# Side-chain changes in a minibinder against an Aquabacterium chalcone isomerase domain-containing protein

The target, a chalcone isomerase domain-containing protein from Aquabacterium sp.: MKITFRRALLACCLAAAFPALAEQVADLDGQAQFPTTAMVAGTRLQLNGAAVRKRGYFKPDAVAIYLPAKATTLDGVVGMKGPKRMQVHVLRELDGATISRYFVNDFKLVSTEEEFKQLINEVAQVGKVYGSLHRVYKGDVILIDWIPGKGIVSTMNGKPLGTPIQSELLFEISLRMGMGANAPADMRDQLLGNRPLKIIEADAAPLPQRTAQVPPT

The starting minibinder, 93 residues long: MEMTAMEFLAMAKQGVLDVMKVLKESDSEEAHEDYMEMIRDFIAHLKMMLANPGNYTEEELRAARKEVKFSKRELKKAKKLYKKAKRKNRRRR

Predicted starting complex, target first:
Amino acid sequence: MKITFRRALLACCLAAAFPALAEQVADLDGQAQFPTTAMVAGTRLQLNGAAVRKRGYFKPDAVAIYLPAKATTLDGVVGMKGPKRMQVHVLRELDGATISRYFVNDFKLVSTEEEFKQLINEVAQVGKVYGSLHRVYKGDVILIDWIPGKGIVSTMNGKPLGTPIQSELLFEISLRMGMGANAPADMRDQLLGNRPLKIIEADAAPLPQRTAQVPPT
Amino acid sequence: MEMTAMEFLAMAKQGVLDVMKVLKESDSEEAHEDYMEMIRDFIAHLKMMLANPGNYTEEELRAARKEVKFSKRELKKAKKLYKKAKRKNRRRR
């Protein structure tokens, strides 16, 4: 009977569609773990690279870059069409005013005078959004997505962080902070996939280490 | 970023100021322990500079001596804040 045969095929296909595969993550020496893929605006992105950010001896966060395809140069990342993600894992407690100041200072360092003048309102908007946060805590996750046709869409722990900013140039300048000529060479190499990442399987059964994180996609 | 030693020292000093701002408001013992260790690491870096004076300019060495004094003072403040946080957490148990 067609129903019995279709049920057997569906059961076989479902068994084949759910193999015992663990989610793969990139591990930054136990400091942060990043899934190897992400879904952004209906597009599956690949982890391009990840690094721990350093400000002297202060390590406030780790950042990962997700792209539709692999890129090993900043020009390759900027010129790539489609959605992109910067995923930030907070490693140390900070107030929002400090994060706002870090963003503005980094922006000034990696932008031209003309770019800064052009984007002063957008920079102020980002600074105000982060400055309105009282505090970020270890384990907080910030997603900063470039979505064609919508702009820069940011969330913190699954909730909107400000409103979308329609500036591709602002997103490109933000990429310079980690991957540009003025970025630390170590961080640039790591984000551009020029350093190997340790890929491990995240076992969903015995390690509920993600209870405070955005659910994996 | 290609930084001079002077630029690195300025950034690291600002980092100490930023973390002290958090410690004045935080009751998290983990945050206090983390940030004291971070300040100790900066002091160790400064002491390494002063132990190897041939690798640095006189201006850089003068800045390093100034930053040792500053960072030791801030670490002393951080230790007091840590003791306060521990007492406050004990009263909550």

The site was built largely from target loops. One presented R55, G56 and the aromatic pair Y57 and F58, and another ran from R92 to D95. R135 and K138 added positive charge, and T98, R101 and Y102 came from helical structure.

The binder met this surface with two helices. On the first, F8, M11 and V19 lay against the target's aromatic loop, while D18, K21 and E25 paired with target R101, D95 and R135, respectively. On the second, M38, D41, F42 and H45 gathered around target Y57. All structures and effects on binding described here were computed, not measured. Each round modified the best design so far, called the reference.

## 1. S26T

The predicted interaction between the target and the S26T variant was essentially unaffected. In the loop between the binder's helices, serine and threonine each offered a hydroxyl to target E93, so that hydrogen bond survived. Binder M1 lost its contact with target N182, and the starting design remained the reference.

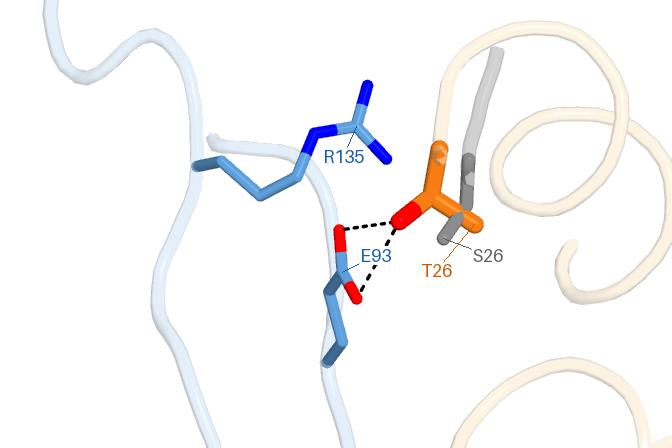
S26T, with the old side chain in gray, the new one in orange, and target E93 and R135 in blue. Dashes in these pictures mark polar contacts in a single prediction; only those that persist from model to model count as bonds in the text.

## 2. G15N/D41K

Put simply, G15N/D41K was predicted to make this binder stick much more tightly, and it became the reference. In the first helix, G15 had made no steady contact, whereas asparagine hydrogen-bonded to the backbone of target R55 and rested against F58. Lysine at 41 lay against target Y57, as aspartate had. The new contacts suggest N15 mattered more, although neither change was tested alone.

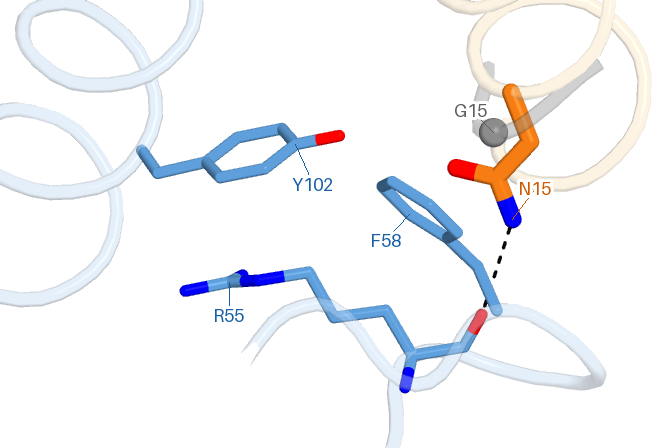
G15N with target R55, F58 and Y102.

## 3. A31R/Y35L

The A31R/Y35L variant's modelled grip was far looser than before, and no reliable bound arrangement emerged. In the second helix, A31 had only grazed target E93, while Y35 had packed against F58 and R92 and hydrogen-bonded to the E93 backbone. Leucine cannot make that bond, and arginine may have crowded position 31. Either could have been responsible.

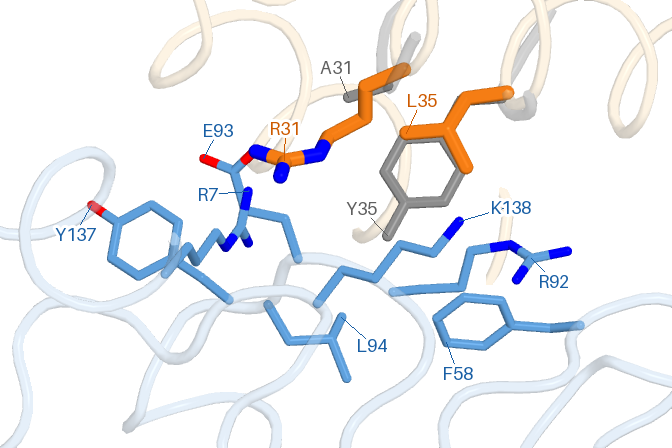
A31R/Y35L overlaid on the reference pose, with target residues including F58, R92, E93 and K138.

## 4. V22R

The computed interaction suffered badly with V22R, leaving the binder without a dependable placement. V22, in the first helix, had nestled against target E93 and L94. Acidic residues nearby might seem inviting to arginine, but a long, charged side chain probably could not fit where the compact valine had sat.

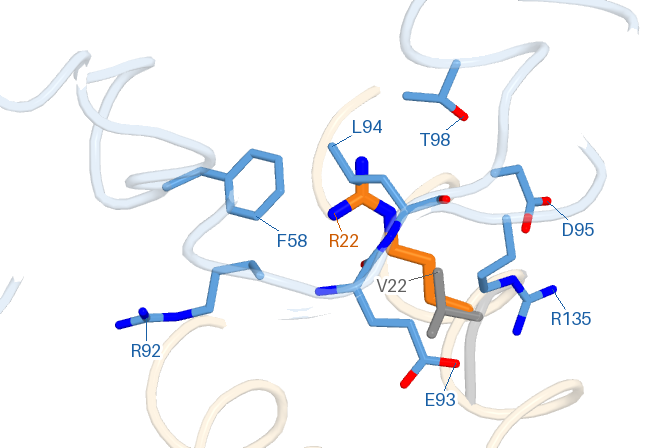
V22R overlaid on the reference pose, with target residues including E93, L94, D95 and R135.

## 5. M38I

With M38I, the binder was expected to stick about as before. Methionine in the second helix had reached both target Y57 and F58, while the shorter, branched isoleucine touched only F58. That contact with Y57 appeared dispensable, perhaps because other binder residues still surrounded the ring. The reference kept M38.

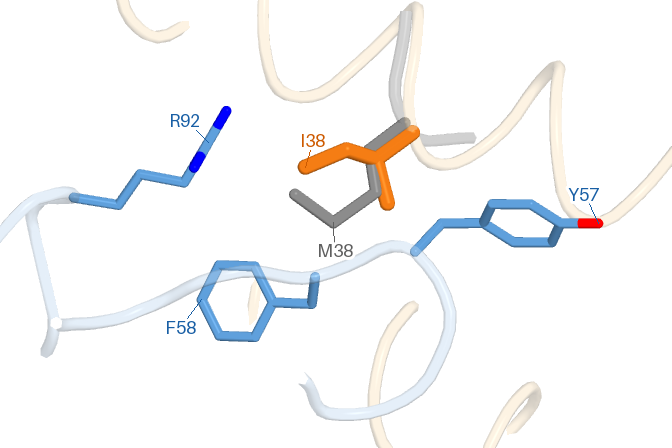
M38I with target Y57, F58 and R92.

## 6. E30D/H45M

The predicted grip of E30D/H45M was looser than the reference's. Shortening the acid at position 30 removed its salt bridge to target K138. Farther along the second helix, methionine still lay against target Y57 but lacked histidine's hydrogen bond. Either polar loss could explain the decline.

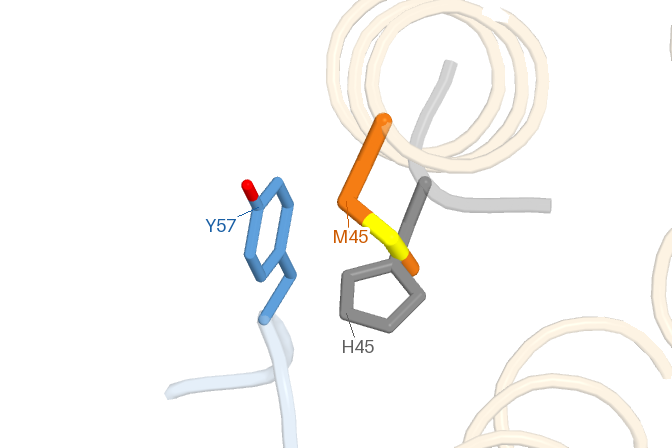
H45M with target Y57.

## 7. Y35R

The modelled interaction between the target and the Y35R variant suffered greatly, and no convincing complex formed. Tyrosine had laid its ring against target F58 and R92. Arginine would have put a positive charge beside R92, so repulsion is a plausible cause.

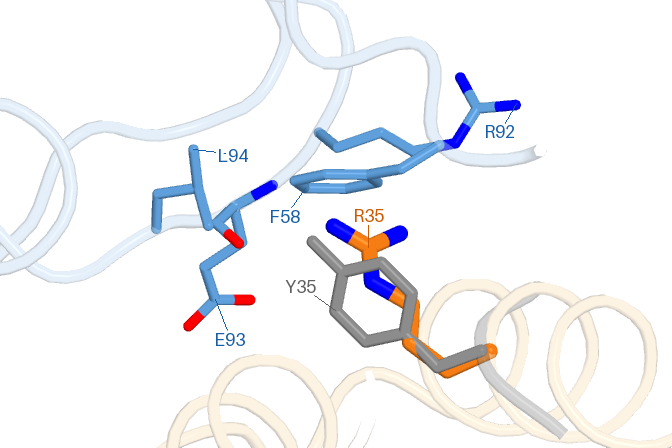
Y35R overlaid on the reference pose, with target F58, R92, E93 and L94.

## 8. E30R/H45N

E30R/H45N was predicted to make the binder stick far less tightly, and its position on the target became uncertain. Arginine reversed the charge that had paired with target K138, while asparagine removed the ring that had met Y57. As in round 6, the effects of the two positions could not be separated.

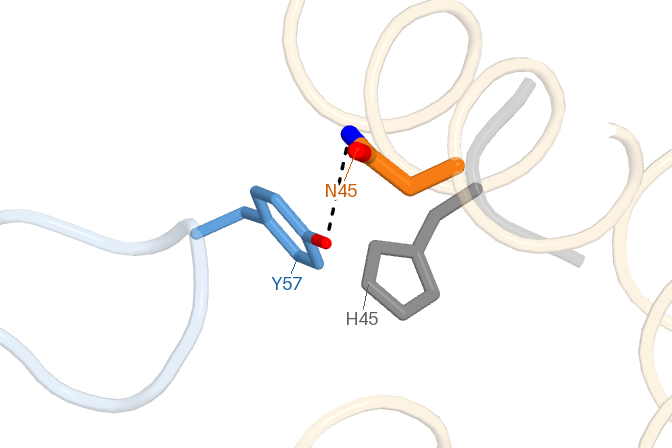
H45N with target Y57.

## 9. A31Y

The A31Y variant's computed hold was much looser. Tyrosine did pack against target E93, which alanine had scarcely reached, but binder S26 lost its hydrogen bond to E93 and V22 lost contact with target L94. The bulky ring seems to have gained its own contact by displacing its neighbours.

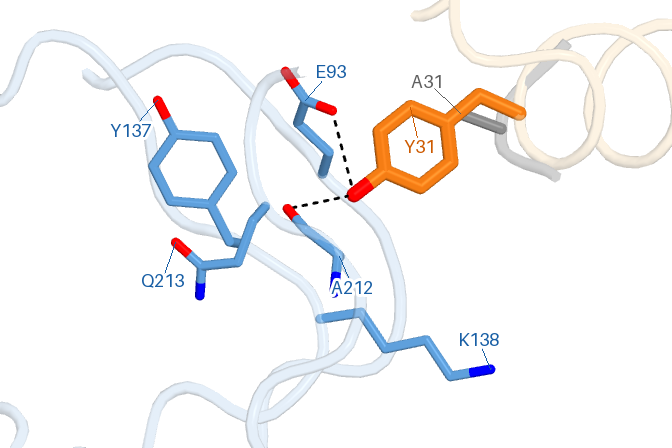
A31Y with target residues including E93, Y137 and K138.

## 10. A31S

The predicted interaction benefited greatly from A31S, which was carried into the reference. Serine hydrogen-bonded to target E93 while adding very little volume. Binder V22 also gained a backbone hydrogen bond to target R135, and E30 settled against K138. Together with round 9, this suggested that position 31 had room for a small donor but not for a ring.

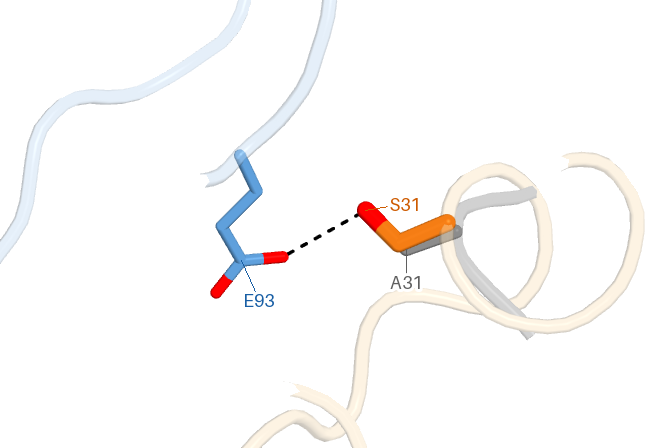
A31S with target E93.

## 11. D27N

D27N left the binder's expected binding about where it was. Neither aspartate nor asparagine at this loop position made steady contact with the target. The salt bridge from binder K21 to target D95 disappeared at no evident cost, and the reference kept D27.

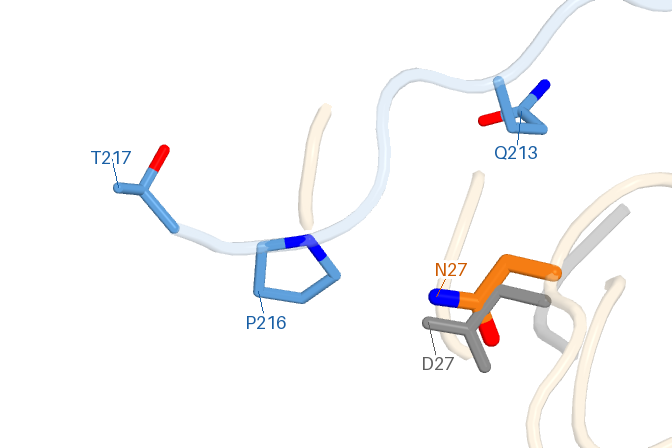
D27N with target Q213, P216 and T217.

## 12. M11Q/D27N

The modelled grip of M11Q/D27N was far looser. Because D27N alone had been neutral, M11Q was the likely cause. Methionine in the first helix had covered target R55 and G56; glutamine stayed against R55 but exchanged the G56 packing for a hydrogen bond to its backbone. That bond presumably did not repay the cost of stripping water from an amide and losing nonpolar contact.

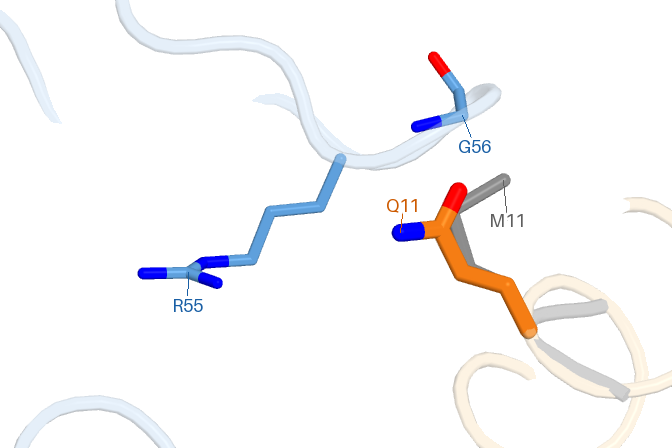
M11Q with target R55 and G56.

## 13. S26T/Y35D/F42Y

The computed interaction benefited from S26T/Y35D/F42Y, and all three changes entered the reference. T26 kept the hydrogen bond to target E93 and added packing against it. D35 gave up tyrosine's contacts for a salt bridge with target R92, while the neighbouring binder D34 gained one with K138.

Y42 still lay against target Y57, and its hydroxyl allowed hydrogen bonding to the target backbone at R55 and Y57. Each change made chemical sense, but the gain could not be assigned to any one of them.

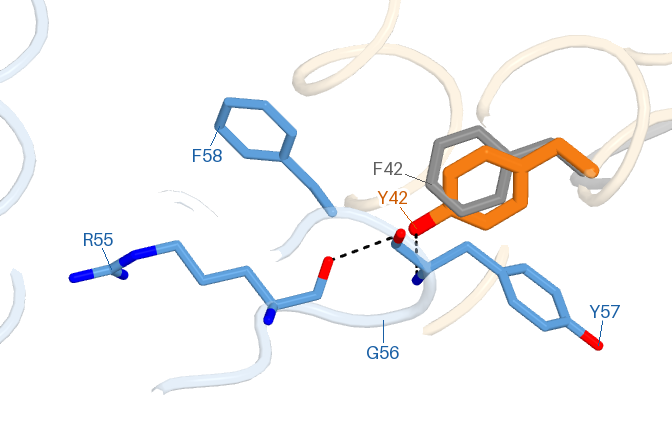
F42Y with target R55, G56, Y57 and F58.

## 14. N15W

Put simply, N15W was predicted to make the binder stick much less tightly. Tryptophan spread across target R55, G56, F58 and Y102, and binder V16 and I39 also reached F58. However, asparagine's hydrogen bond to the R55 backbone was gone, as was binder M11's contact with R55. Broader packing was apparently a poor substitute for a precise polar fit against this loop.

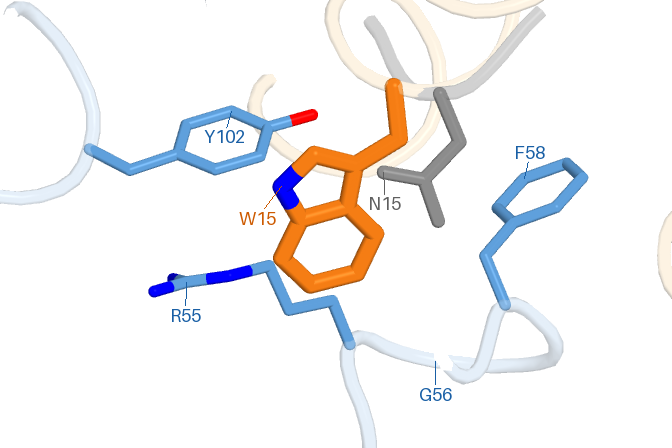
N15W with target R55, G56, F58 and Y102.

## 15. M11Q/V22A/E30D

The expected grip of M11Q/V22A/E30D was far looser than before. Q11 repeated the exchange seen in round 12. A22 kept contact with target L94 and made a backbone hydrogen bond to R135, but no longer packed against E93 or R135. D30 fell short of a salt bridge with target K138. M11Q might have sufficed for the decline, so the cost of the other two remained unclear.

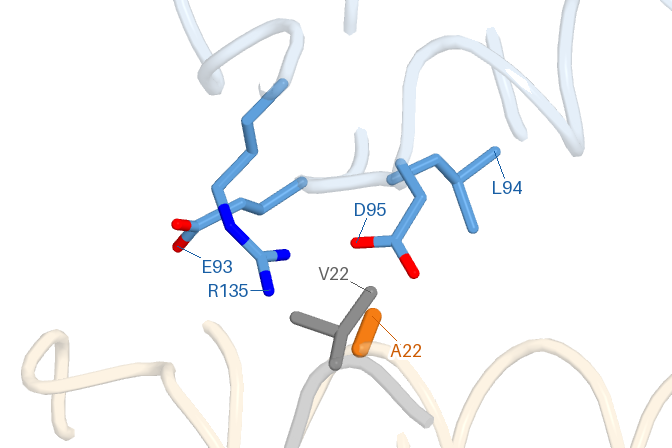
V22A with target E93, L94, D95 and R135.

## 16. T26S/S31A

The modelled interaction suffered with T26S/S31A, which restored two starting residues. S26 still hydrogen-bonded to target E93 but lacked threonine's packing, and A31 lost its hydrogen bond to that same glutamate. Rounds 1 and 10 point to position 31 as the larger loss, though they involved earlier designs.

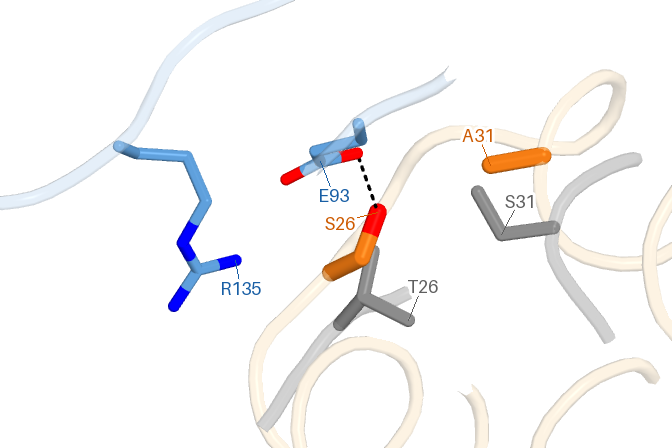
T26S/S31A with target E93 and R135.

## 17. D35H

With D35H, the binder was predicted to stick much as before, and the reference kept D35. Histidine gave up the salt bridge to target R92 but recovered the original tyrosine's contacts, lying against F58 and R92 and hydrogen-bonding to the E93 backbone. Elsewhere, binder D18 lost its hydrogen bond to target Y102. Position 35 seemed to accept either a complementary charge or a polar ring.

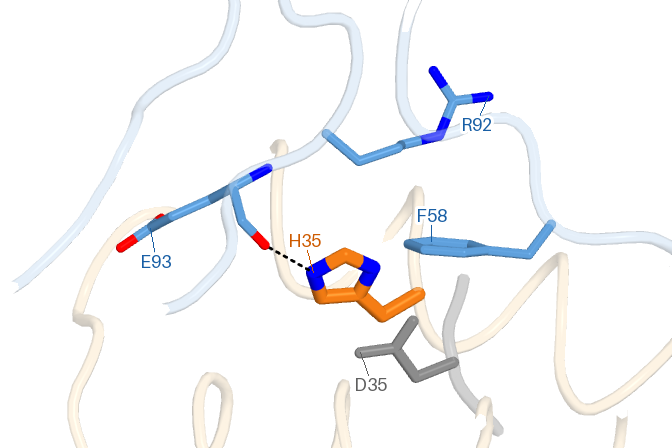
D35H with target F58, R92 and E93.

## The final design and what the target wants

The best design came from round 13. It carried G15N/S26T/A31S/Y35D/D41K/F42Y and was predicted to bind far better than the starting design.

Its sequence: MEMTAMEFLAMAKQNVLDVMKVLKETDSEESHEDDMEMIRKYIAHLKMMLANPGNYTEEELRAARKEVKFSKRELKKAKKLYKKAKRKNRRRR

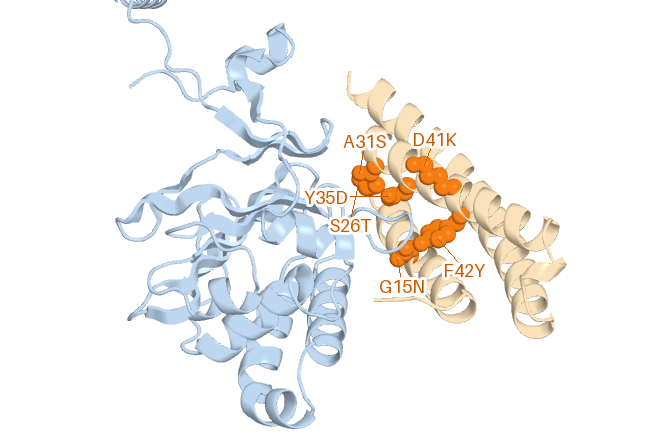
The final complex, with the target in pale blue, the binder in pale orange, and side chains that differ from the start as orange spheres.

At the target's R55 to F58 loop, the predictions favor nonpolar packing combined with well-placed hydrogen bonds. That means methionine at binder position 11, asparagine at 15 reaching the target backbone, and polar rings at 42 and 45 around target Y57, although the evidence for those rings came only from combined changes. Position 38 tolerates methionine or isoleucine.

Around target E93, they favor small hydroxyl side chains at binder positions 26 and 31, most clearly serine at 31, and a compact hydrophobic residue at 22. Position 35 suits an acid or a hydrogen-bonding ring facing target R92. Glutamate at 30 reaches target K138 where aspartate does not, though that position was never changed alone.

The predictions argue against arginine at binder positions 22 and 35, large rings at 15 and 31, and glutamine at 11. A new contact was no guarantee of improvement on this surface, especially when it displaced existing packing or hydrogen bonds.